# Fitting an antibody Fv to a charged loop and a nonpolar patch

A surface that mixes charged side chains, exposed backbone and nonpolar groups poses a difficult chemical problem. A binder must replace the water it strips from polar atoms while also fitting closely against the hydrophobic ones. The target here, a DUF2958 domain-containing protein from Mesorhizobium, presents such a surface to an antibody Fv. All structures and binding effects described are computed, not measured.

Target sequence: MIPIAQMEKLLENGRASAERGRSLDHFPVVRIISLDTGSEWLLSERSPHNDMLAFGAFFPGDGSVPLMGWVSIPGLIYNRSRAGRLLDFDPDYRPSKPIGAIAPEVRFVGEIPSKP

Starting Fv: VH: QVQLQHSGGGLEQPGGSLRISCAASGFTVRDYAMSWVRQAPGKGLQWVSTILAYSGATHYADSVRGRFTVSRDTSKNMVYLQMNSLRVEDTALYYCVKGDGRKFFWGQGTLVTVSS VL: DIQMTQSPATLSVSPGETVTLSCRASQSVGYLLAWYRHKAGQAPMILVSGASYRQSGAPARFSGSGYGTEFTLTITSLQSEDFAVYYCLQYEDDLWTFGQGTKVEVK

Folding the sequences together gives this model.
Amino acid sequence: MIPIAQMEKLLENGRASAERGRSLDHFPVVRIISLDTGSEWLLSERSPHNDMLAFGAFFPGDGSVPLMGWVSIPGLIYNRSRAGRLLDFDPDYRPSKPIGAIAPEVRFVGEIPSKP
Amino acid sequence: QVQLQHSGGGLEQPGGSLRISCAASGFTVRDYAMSWVRQAPGKGLQWVSTILAYSGATHYADSVRGRFTVSRDTSKNMVYLQMNSLRVEDTALYYCVKGDGRKFFWGQGTLVTVSS
Amino acid sequence: DIQMTQSPATLSVSPGETVTLSCRASQSVGYLLAWYRHKAGQAPMILVSGASYRQSGAPARFSGSGYGTEFTLTITSLQSEDFAVYYCLQYEDDLWTFGQGTKVEVK
């Protein structure tokens, strides 16, 4: 599960972006990894308009182009529950640069996958 | 469904005053950053001012600071630009712009002409 | 203020050609860069935001790329409506700045 402090940081970032009318280039807050596929989510915001939506980057396990967009938090939680411990939250994640710098070749989409 | 309807443009003399308006529909103005952008005849686009969502903090281009005031009326869902001490170089088509993450919505603009 | 510099100032090309427009920021704007097409007598049309996110309604022949200070807009197979002026906009900070424009005109 995502710690409460990180959920609040996601929302803090989302409020800053919403106040300015744009998705700012925040440092990611939450890292989720699929242990069986190697897929990875880096989440940077939660929408203050719908706090069950997170914004971030998805790195497909097959190495194809990363995607950036919105994802359902309940969708991520559901797939973690179904997959058991195959989707894991990284409790030691320490980002060193903004989310856009991590994936400068990202393709922006409306919605990123919630499944590995 | 986002619509931005402009009004209040017209002809003024240098040193005069004019208020232009942007009526928003399809969203609540308080929840989004709203900006004014202008284009002088035969020139490029120029940012004029922004009022931030929620806080209502305001920002201005140097060329208009102290003369123009951006404001909103959340009960009427309106954004305003009060233009005082008008100069000939303020002659432009003025656009109201809504920022929404990775999307921007523009109205049709209203023409302000300042001439002796 | 973050200064945005577009190049070239004018580009003379034939329909069907592929062109690349450039935009440079005086300091990093991350991915917070947008591209607009402006035709005389019409409102500006946003094509791309977030450096590379093509807007709904923008034709698929438009693609943007870049991060930080260097950005490009590529237009493949130019159509008659694409002969217009193109602007980049940085919106990383609260003081948005536009480039001076690149005019794309028929040869």

Numbering is sequential along each chain and follows no antibody scheme. In the starting model, the heavy chain meets target Glu19, Arg20, Gly21 and His49. The light chain gathers around target Arg22 and Asp25 and reaches Gly100 and Phe108. Each round mutates the parent sequence, meaning the best design so far, and is judged against it.

## Round 1: light-chain Tyr31Phe

The model suggests that light-chain Tyr31Phe likely enhances binding. In CDR-L1, the tyrosine hydrogen-bonds to the backbone of target Ser23 and Leu24 and packs against Asp25, Gly100 and Phe108. Phenylalanine gives up the hydrogen bonding but packs against all of these residues. The hydroxyl perhaps fails to repay the cost of removing it from water. Phe31 enters the parent sequence.

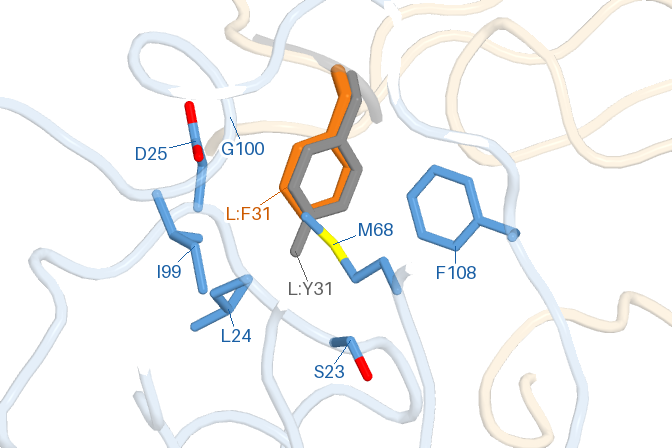
Light-chain Tyr31Phe near target Ser23, Leu24, Asp25 and Phe108, with the old side chain gray, the new one orange and target residues blue. Each close-up shows one of several predicted models, with close polar atoms joined by dashes; the text counts only contacts that most of the models share.

## Round 2: light-chain Phe31Lys + Asp94Tyr

The light-chain Phe31Lys + Asp94Tyr variant is predicted to bind far worse, and the model cannot place it reliably on the target. The pair puts a charge where a ring packed against target Gly100 and Phe108, and removes the CDR-L3 carboxylate that formed salt bridges with target Arg20 and Arg22. Either change could be costly, and both are discarded.

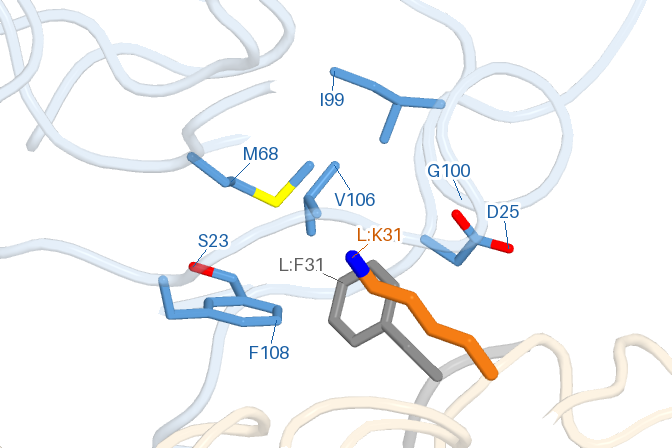
Light-chain Phe31Lys with target Asp25, Met68, Gly100 and Phe108.

## Round 3: heavy-chain Tyr54Leu + light-chain Gly30Glu

Heavy-chain Tyr54Leu + light-chain Gly30Glu appears to impair predicted binding severely, leaving the docking uncertain. In the parent sequence, Tyr54 of CDR-H2 only grazes target His49, and Gly30 of CDR-L1 only grazes target Asp25. A glutamate might repel that aspartate or strain a loop suited to glycine, but losing the tyrosine could also matter. Neither mutation is kept.

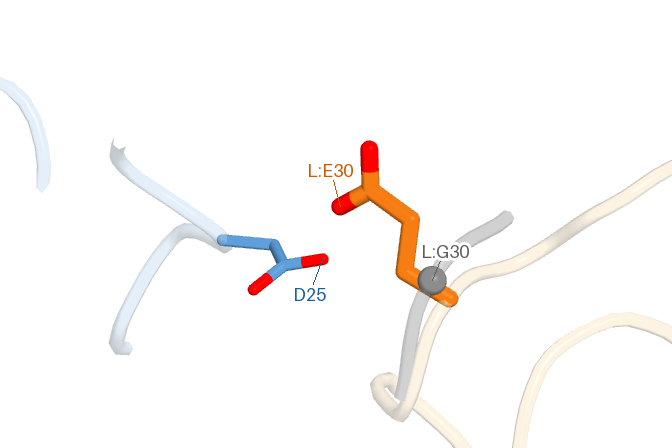
Light-chain Gly30Glu with target Asp25.

## Round 4: heavy-chain Gly99Arg

The heavy-chain Gly99Arg variant shows much poorer computed binding and yields no dependable complex. This CDR-H3 glycine makes only glancing contact with target Gly21, which lies between Arg20 and Arg22. Another positive charge plausibly meets repulsion there. The parent sequence stands.

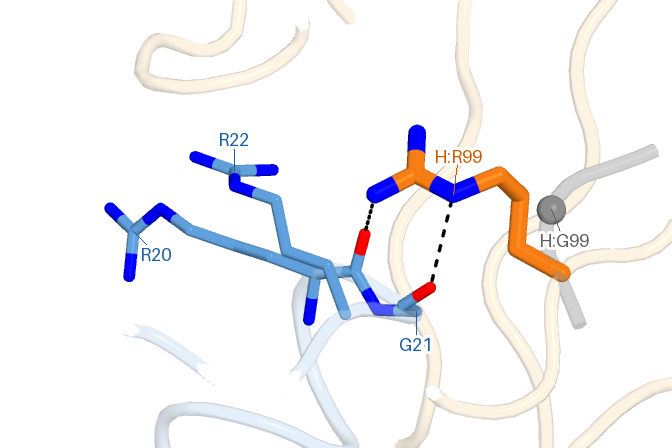
Heavy-chain Gly99Arg with target Arg20, Gly21 and Arg22.

## Round 5: light-chain Tyr53Phe

Should light-chain Tyr53Phe be adopted, the target is expected to be held about as tightly. Either ring at this CDR-L2 position packs against target Phe108, so the hydroxyl seems to add little. Light-chain Phe31 also picks up contact with target Met68, without evident benefit. Tyr53 stays.

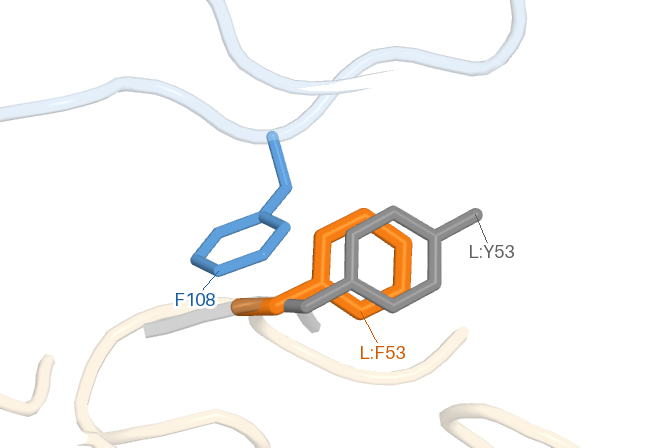
Light-chain Tyr53Phe with target Phe108.

## Round 6: heavy-chain Gly99Leu + light-chain Leu32Asn

According to the model, heavy-chain Gly99Leu + light-chain Leu32Asn likely strengthens binding. Leu99 packs against target Gly21, adding bulk without charge. In CDR-L1, Asn32 keeps the old leucine's packing on target Arg22 and trades contact with Leu24 for a hydrogen bond to the Ser23 backbone, a natural partner for an amide.

The wider interface shifts too. The heavy chain gains contacts with target Ala18, Glu19 and His49, while the light chain loses some with Arg22, Asp25 and Phe108. Neither mutation can take sole credit, and both are carried forward.

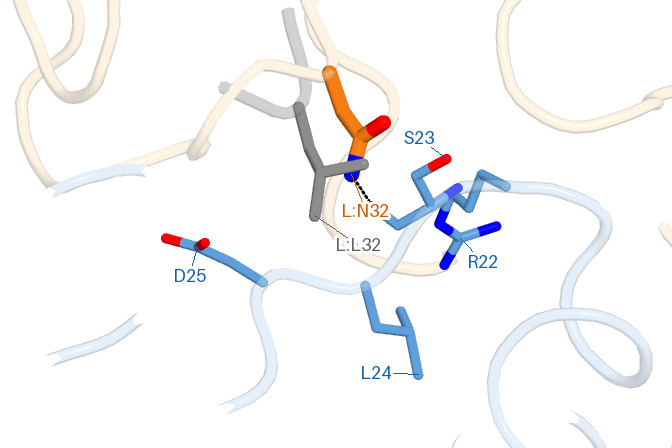
Light-chain Leu32Asn with target Arg22, Ser23, Leu24 and Asp25.

## Round 7: heavy-chain Tyr54Asp + Leu99Arg

For heavy-chain Tyr54Asp + Leu99Arg, the prediction is weaker binding. Tyr54 in the parent sequence packs on target Ala18 and Glu19 and hydrogen-bonds to Glu19 and His49. Aspartate loses these contacts and sets a negative charge beside Glu19. Arg99 still packs on target Gly21 but lies close to Arg22. Both mutations bring like charges together, a likely cause of the decline, and both are dropped.

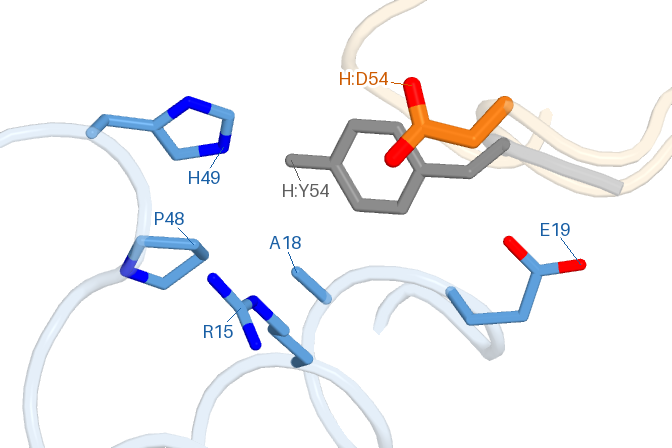
Heavy-chain Tyr54Asp with target Ala18, Glu19 and His49.

## Round 8: heavy-chain Ala33Leu + light-chain Tyr91His

Heavy-chain Ala33Leu + light-chain Tyr91His appears to have little effect on predicted binding. In CDR-H1, leucine packs on target Arg20 as alanine did. In CDR-L3, histidine preserves both the packing and the backbone hydrogen bond that tyrosine made with target Arg22. Elsewhere, light-chain Glu92 gains a hydrogen bond to the target Asp25 backbone, while the heavy chain loses contacts with Ala18, Glu19 and His49. The parent sequence is retained.

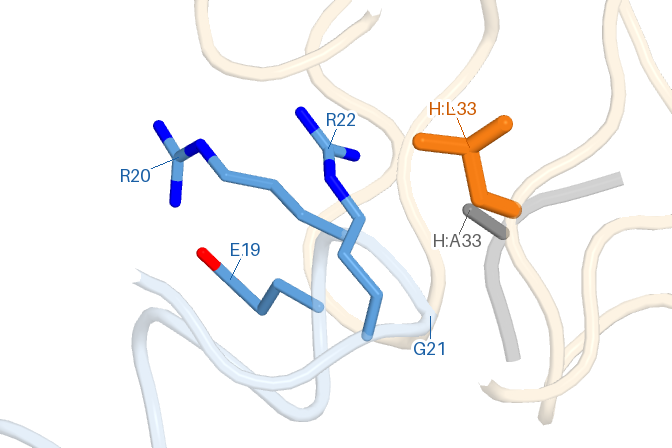
Heavy-chain Ala33Leu with target Glu19, Arg20, Gly21 and Arg22.

## Round 9: light-chain Tyr91Asn

The light-chain Tyr91Asn variant shows essentially unchanged binding in the model. Asparagine loses the packing on target Arg22 but keeps the hydrogen bond, which comes from the binder's backbone and needs no particular side chain. New packing elsewhere, on target His49, Phe55 and Phe108, may compensate, although heavy-chain Tyr54 loses its hydrogen bond to His49. Tyr91 remains.

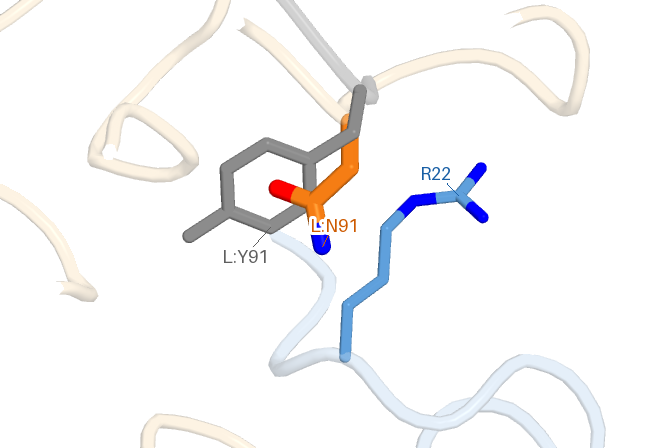
Light-chain Tyr91Asn with target Arg22.

## Round 10: heavy-chain Leu52Tyr + light-chain Glu92Asp

With heavy-chain Leu52Tyr + light-chain Glu92Asp, the target is expected to be held more tightly. In CDR-H2, Tyr52 retains leucine's packing on target Glu19 and Arg20 and adds a hydrogen bond to Arg22. In CDR-L3, the shorter Asp92 keeps its charge and its backbone hydrogen bond to target Arg22.

The gain comes even though light-chain Asp94 loses its salt bridge to target Arg20 and heavy-chain Tyr54 its hydrogen bond to His49. The two contributions cannot be separated here, and both mutations join the parent sequence.

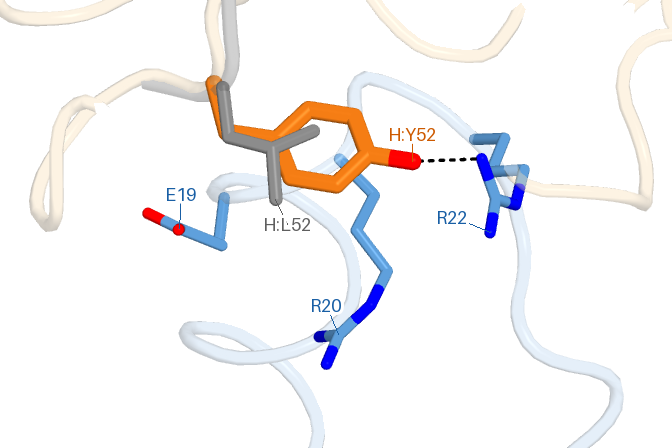
Heavy-chain Leu52Tyr with target Glu19, Arg20 and Arg22.

## Round 11: heavy-chain Arg102Glu

The model indicates that heavy-chain Arg102Glu likely improves binding. This CDR-H3 arginine packs on target Phe108 and hydrogen-bonds to the Val109 backbone. Glutamate keeps only the packing, and heavy-chain Asp31 loses its packing on target His49, so the contacts do not explain the gain. A more negative binder may simply suit this arginine-rich site. Glu102 is adopted.

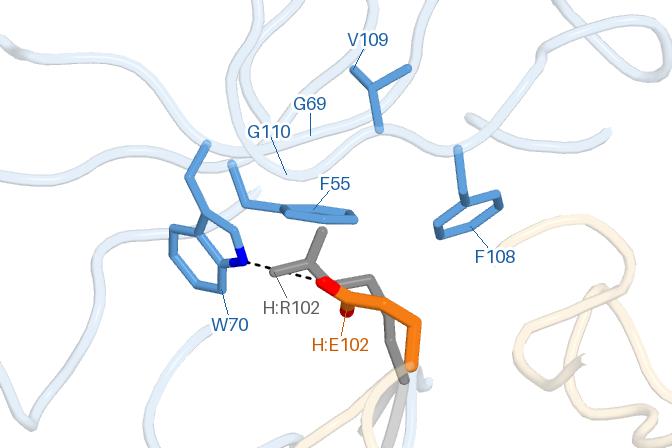
Heavy-chain Arg102Glu with target Phe55, Trp70, Phe108 and Val109.

## Round 12: light-chain Phe31Trp

The light-chain Phe31Trp variant is predicted to bind less well. Phe31 now sits against a nonpolar patch formed by target Met68, Gly100, Val106 and Phe108. Tryptophan keeps these neighbors and also reaches Asp25 and Ile99. Wider contact need not mean a better fit, and the larger ring may crowd the site. Phe31 is kept.

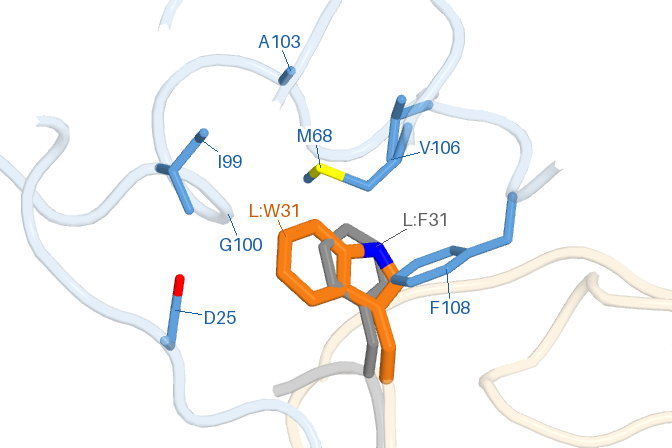
Light-chain Phe31Trp with target Asp25, Met68, Ile99, Gly100, Val106 and Phe108.

## Round 13: heavy-chain Asp31Ile + light-chain Phe31Leu

Heavy-chain Asp31Ile + light-chain Phe31Leu appears to impair modelled binding. In CDR-H1, isoleucine turns a marginal contact with target His49 into packing and a backbone hydrogen bond. The light-chain leucine, however, touches only target Met68, losing Gly100, Val106 and Phe108. The underfilled patch is a plausible cause, though removing the heavy-chain negative charge may contribute. Neither mutation advances.

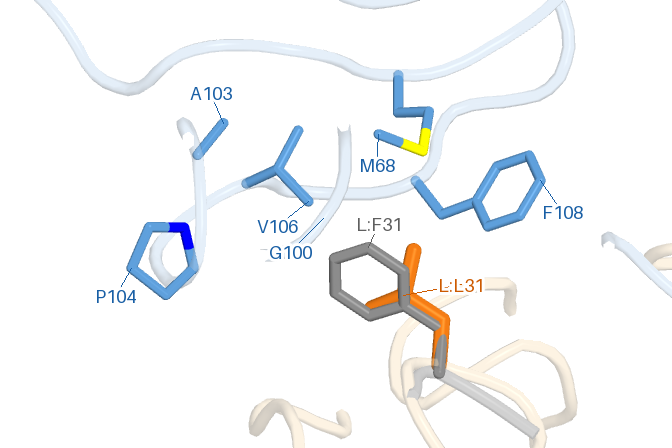
Light-chain Phe31Leu with target Met68, Gly100, Val106 and Phe108.

## Round 14: heavy-chain Ala33Lys

The heavy-chain Ala33Lys variant shows poorer predicted binding. Alanine simply packs on target Arg20, whereas lysine also touches Gly21 and hydrogen-bonds to the Arg20 backbone. Its positive charge lies near target Arg22, however, and heavy-chain Tyr52 and Tyr54 lose contacts with Arg22, Ala18 and Glu19. Since leucine is tolerated here in round 8, albeit in a pair, charge is a likelier cause than bulk alone. Ala33 stays.

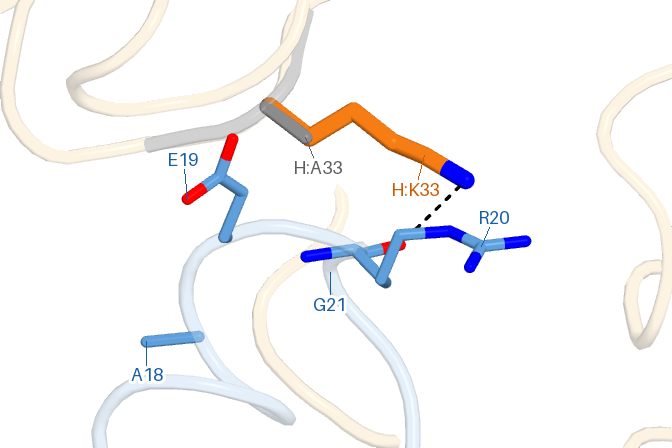
Heavy-chain Ala33Lys with target Ala18, Glu19, Arg20 and Gly21.

## Round 15: light-chain Phe31Tyr + Asn32Gly

Should light-chain Phe31Tyr + Asn32Gly be adopted, the target is expected to be held more weakly. Tyr31 keeps the nonpolar contacts and adds a hydrogen bond to the target Ala103 backbone. Gly32 loses the packing on target Arg22 and the bond to Ser23, with no lasting contact in their place.

Light-chain Asp92 gains a salt bridge to target Arg22, Asp94 switches from Arg22 to Arg20, and heavy-chain Tyr52 loses its bond to Arg22. The missing amide may matter, but round 1 also disfavors tyrosine at light-chain position 31. The pair is rejected.

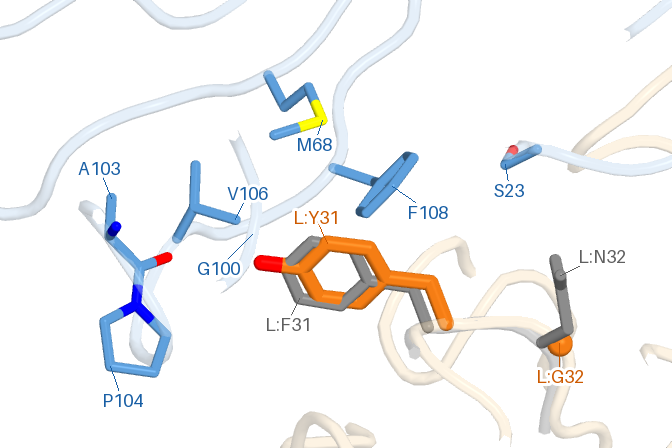
Light-chain Phe31Tyr + Asn32Gly with target Ser23, Met68, Ala103 and Phe108.

## Round 16: heavy-chain Tyr52Phe

By the model's account, heavy-chain Tyr52Phe likely has little effect on binding. Phenylalanine keeps the packing on target Glu19 and Arg20 but cannot hydrogen-bond to Arg22. That bond therefore seems dispensable, and the gain in round 10 more probably reflects the aromatic ring, light-chain Asp92, or both. Tyr52 is retained.

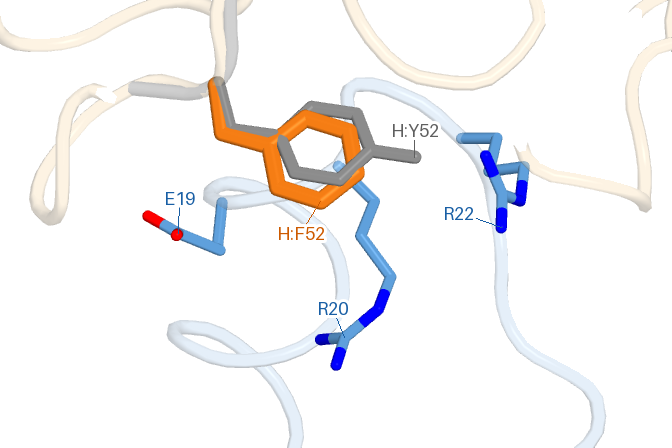
Heavy-chain Tyr52Phe with target Glu19, Arg20 and Arg22.

## The resulting design

The best design is the parent sequence established in round 11, carrying heavy-chain Leu52Tyr + Gly99Leu + Arg102Glu and light-chain Tyr31Phe + Leu32Asn + Glu92Asp. It is predicted to bind far better than the starting Fv, and its interface is modelled with confidence.

Final Fv: VH: QVQLQHSGGGLEQPGGSLRISCAASGFTVRDYAMSWVRQAPGKGLQWVSTIYAYSGATHYADSVRGRFTVSRDTSKNMVYLQMNSLRVEDTALYYCVKLDGEKFFWGQGTLVTVSS VL: DIQMTQSPATLSVSPGETVTLSCRASQSVGFNLAWYRHKAGQAPMILVSGASYRQSGAPARFSGSGYGTEFTLTITSLQSEDFAVYYCLQYDDDLWTFGQGTKVEVK

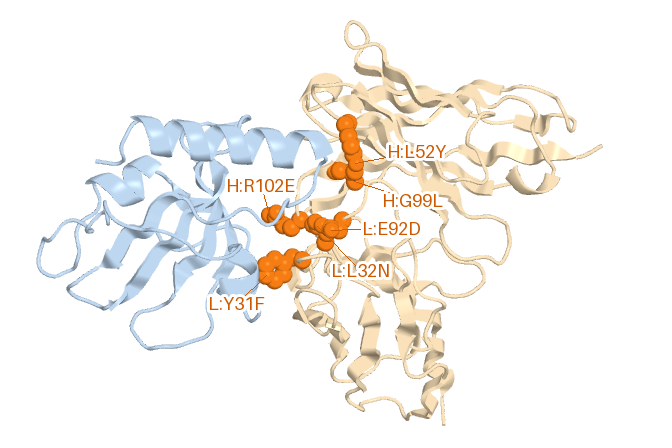
The final complex, with the target pale blue, the binder pale orange and side chains that differ from the start shown as orange spheres.

## What this target wants from a binder

Around target Glu19 through Ser23, the predictions favor backbone hydrogen bonding supported by neutral or acidic side chains. Heavy-chain Ala53, Tyr54 and Ser55 engage Glu19, and Gly101 pairs with the Gly21 backbone. The backbones of light-chain residues 91 to 93 bind target Arg22, while Asp94 supplies a salt bridge. The favored design also has an aromatic ring at heavy-chain 52, leucine at heavy-chain 99, an amide at light-chain 32 and aspartate at light-chain 92, although each arrives as part of a pair.

On the patch formed by target Met68, Gly100, Val106 and Phe108, the predictions favor a plain phenyl ring at light-chain 31. Tyrosine and tryptophan fare worse there, as do the pairs containing leucine or lysine. Beside Phe108, glutamate is preferred to arginine at heavy-chain 102, and either tyrosine or phenylalanine serves at light-chain 53. Light-chain framework Tyr67 contacts target Asp25, Gly100, Ala101 and Pro104, but its importance is untested.

The predictions argue most clearly against positive charge at heavy-chain 33 and 99, near the target's arginines. Paired mutations also suggest avoiding acidic residues at heavy-chain 54 and light-chain 30, beside target Glu19 and Asp25. Overall, they favor a close fit and compatible charge over simply adding contacts or hydrogen bonds.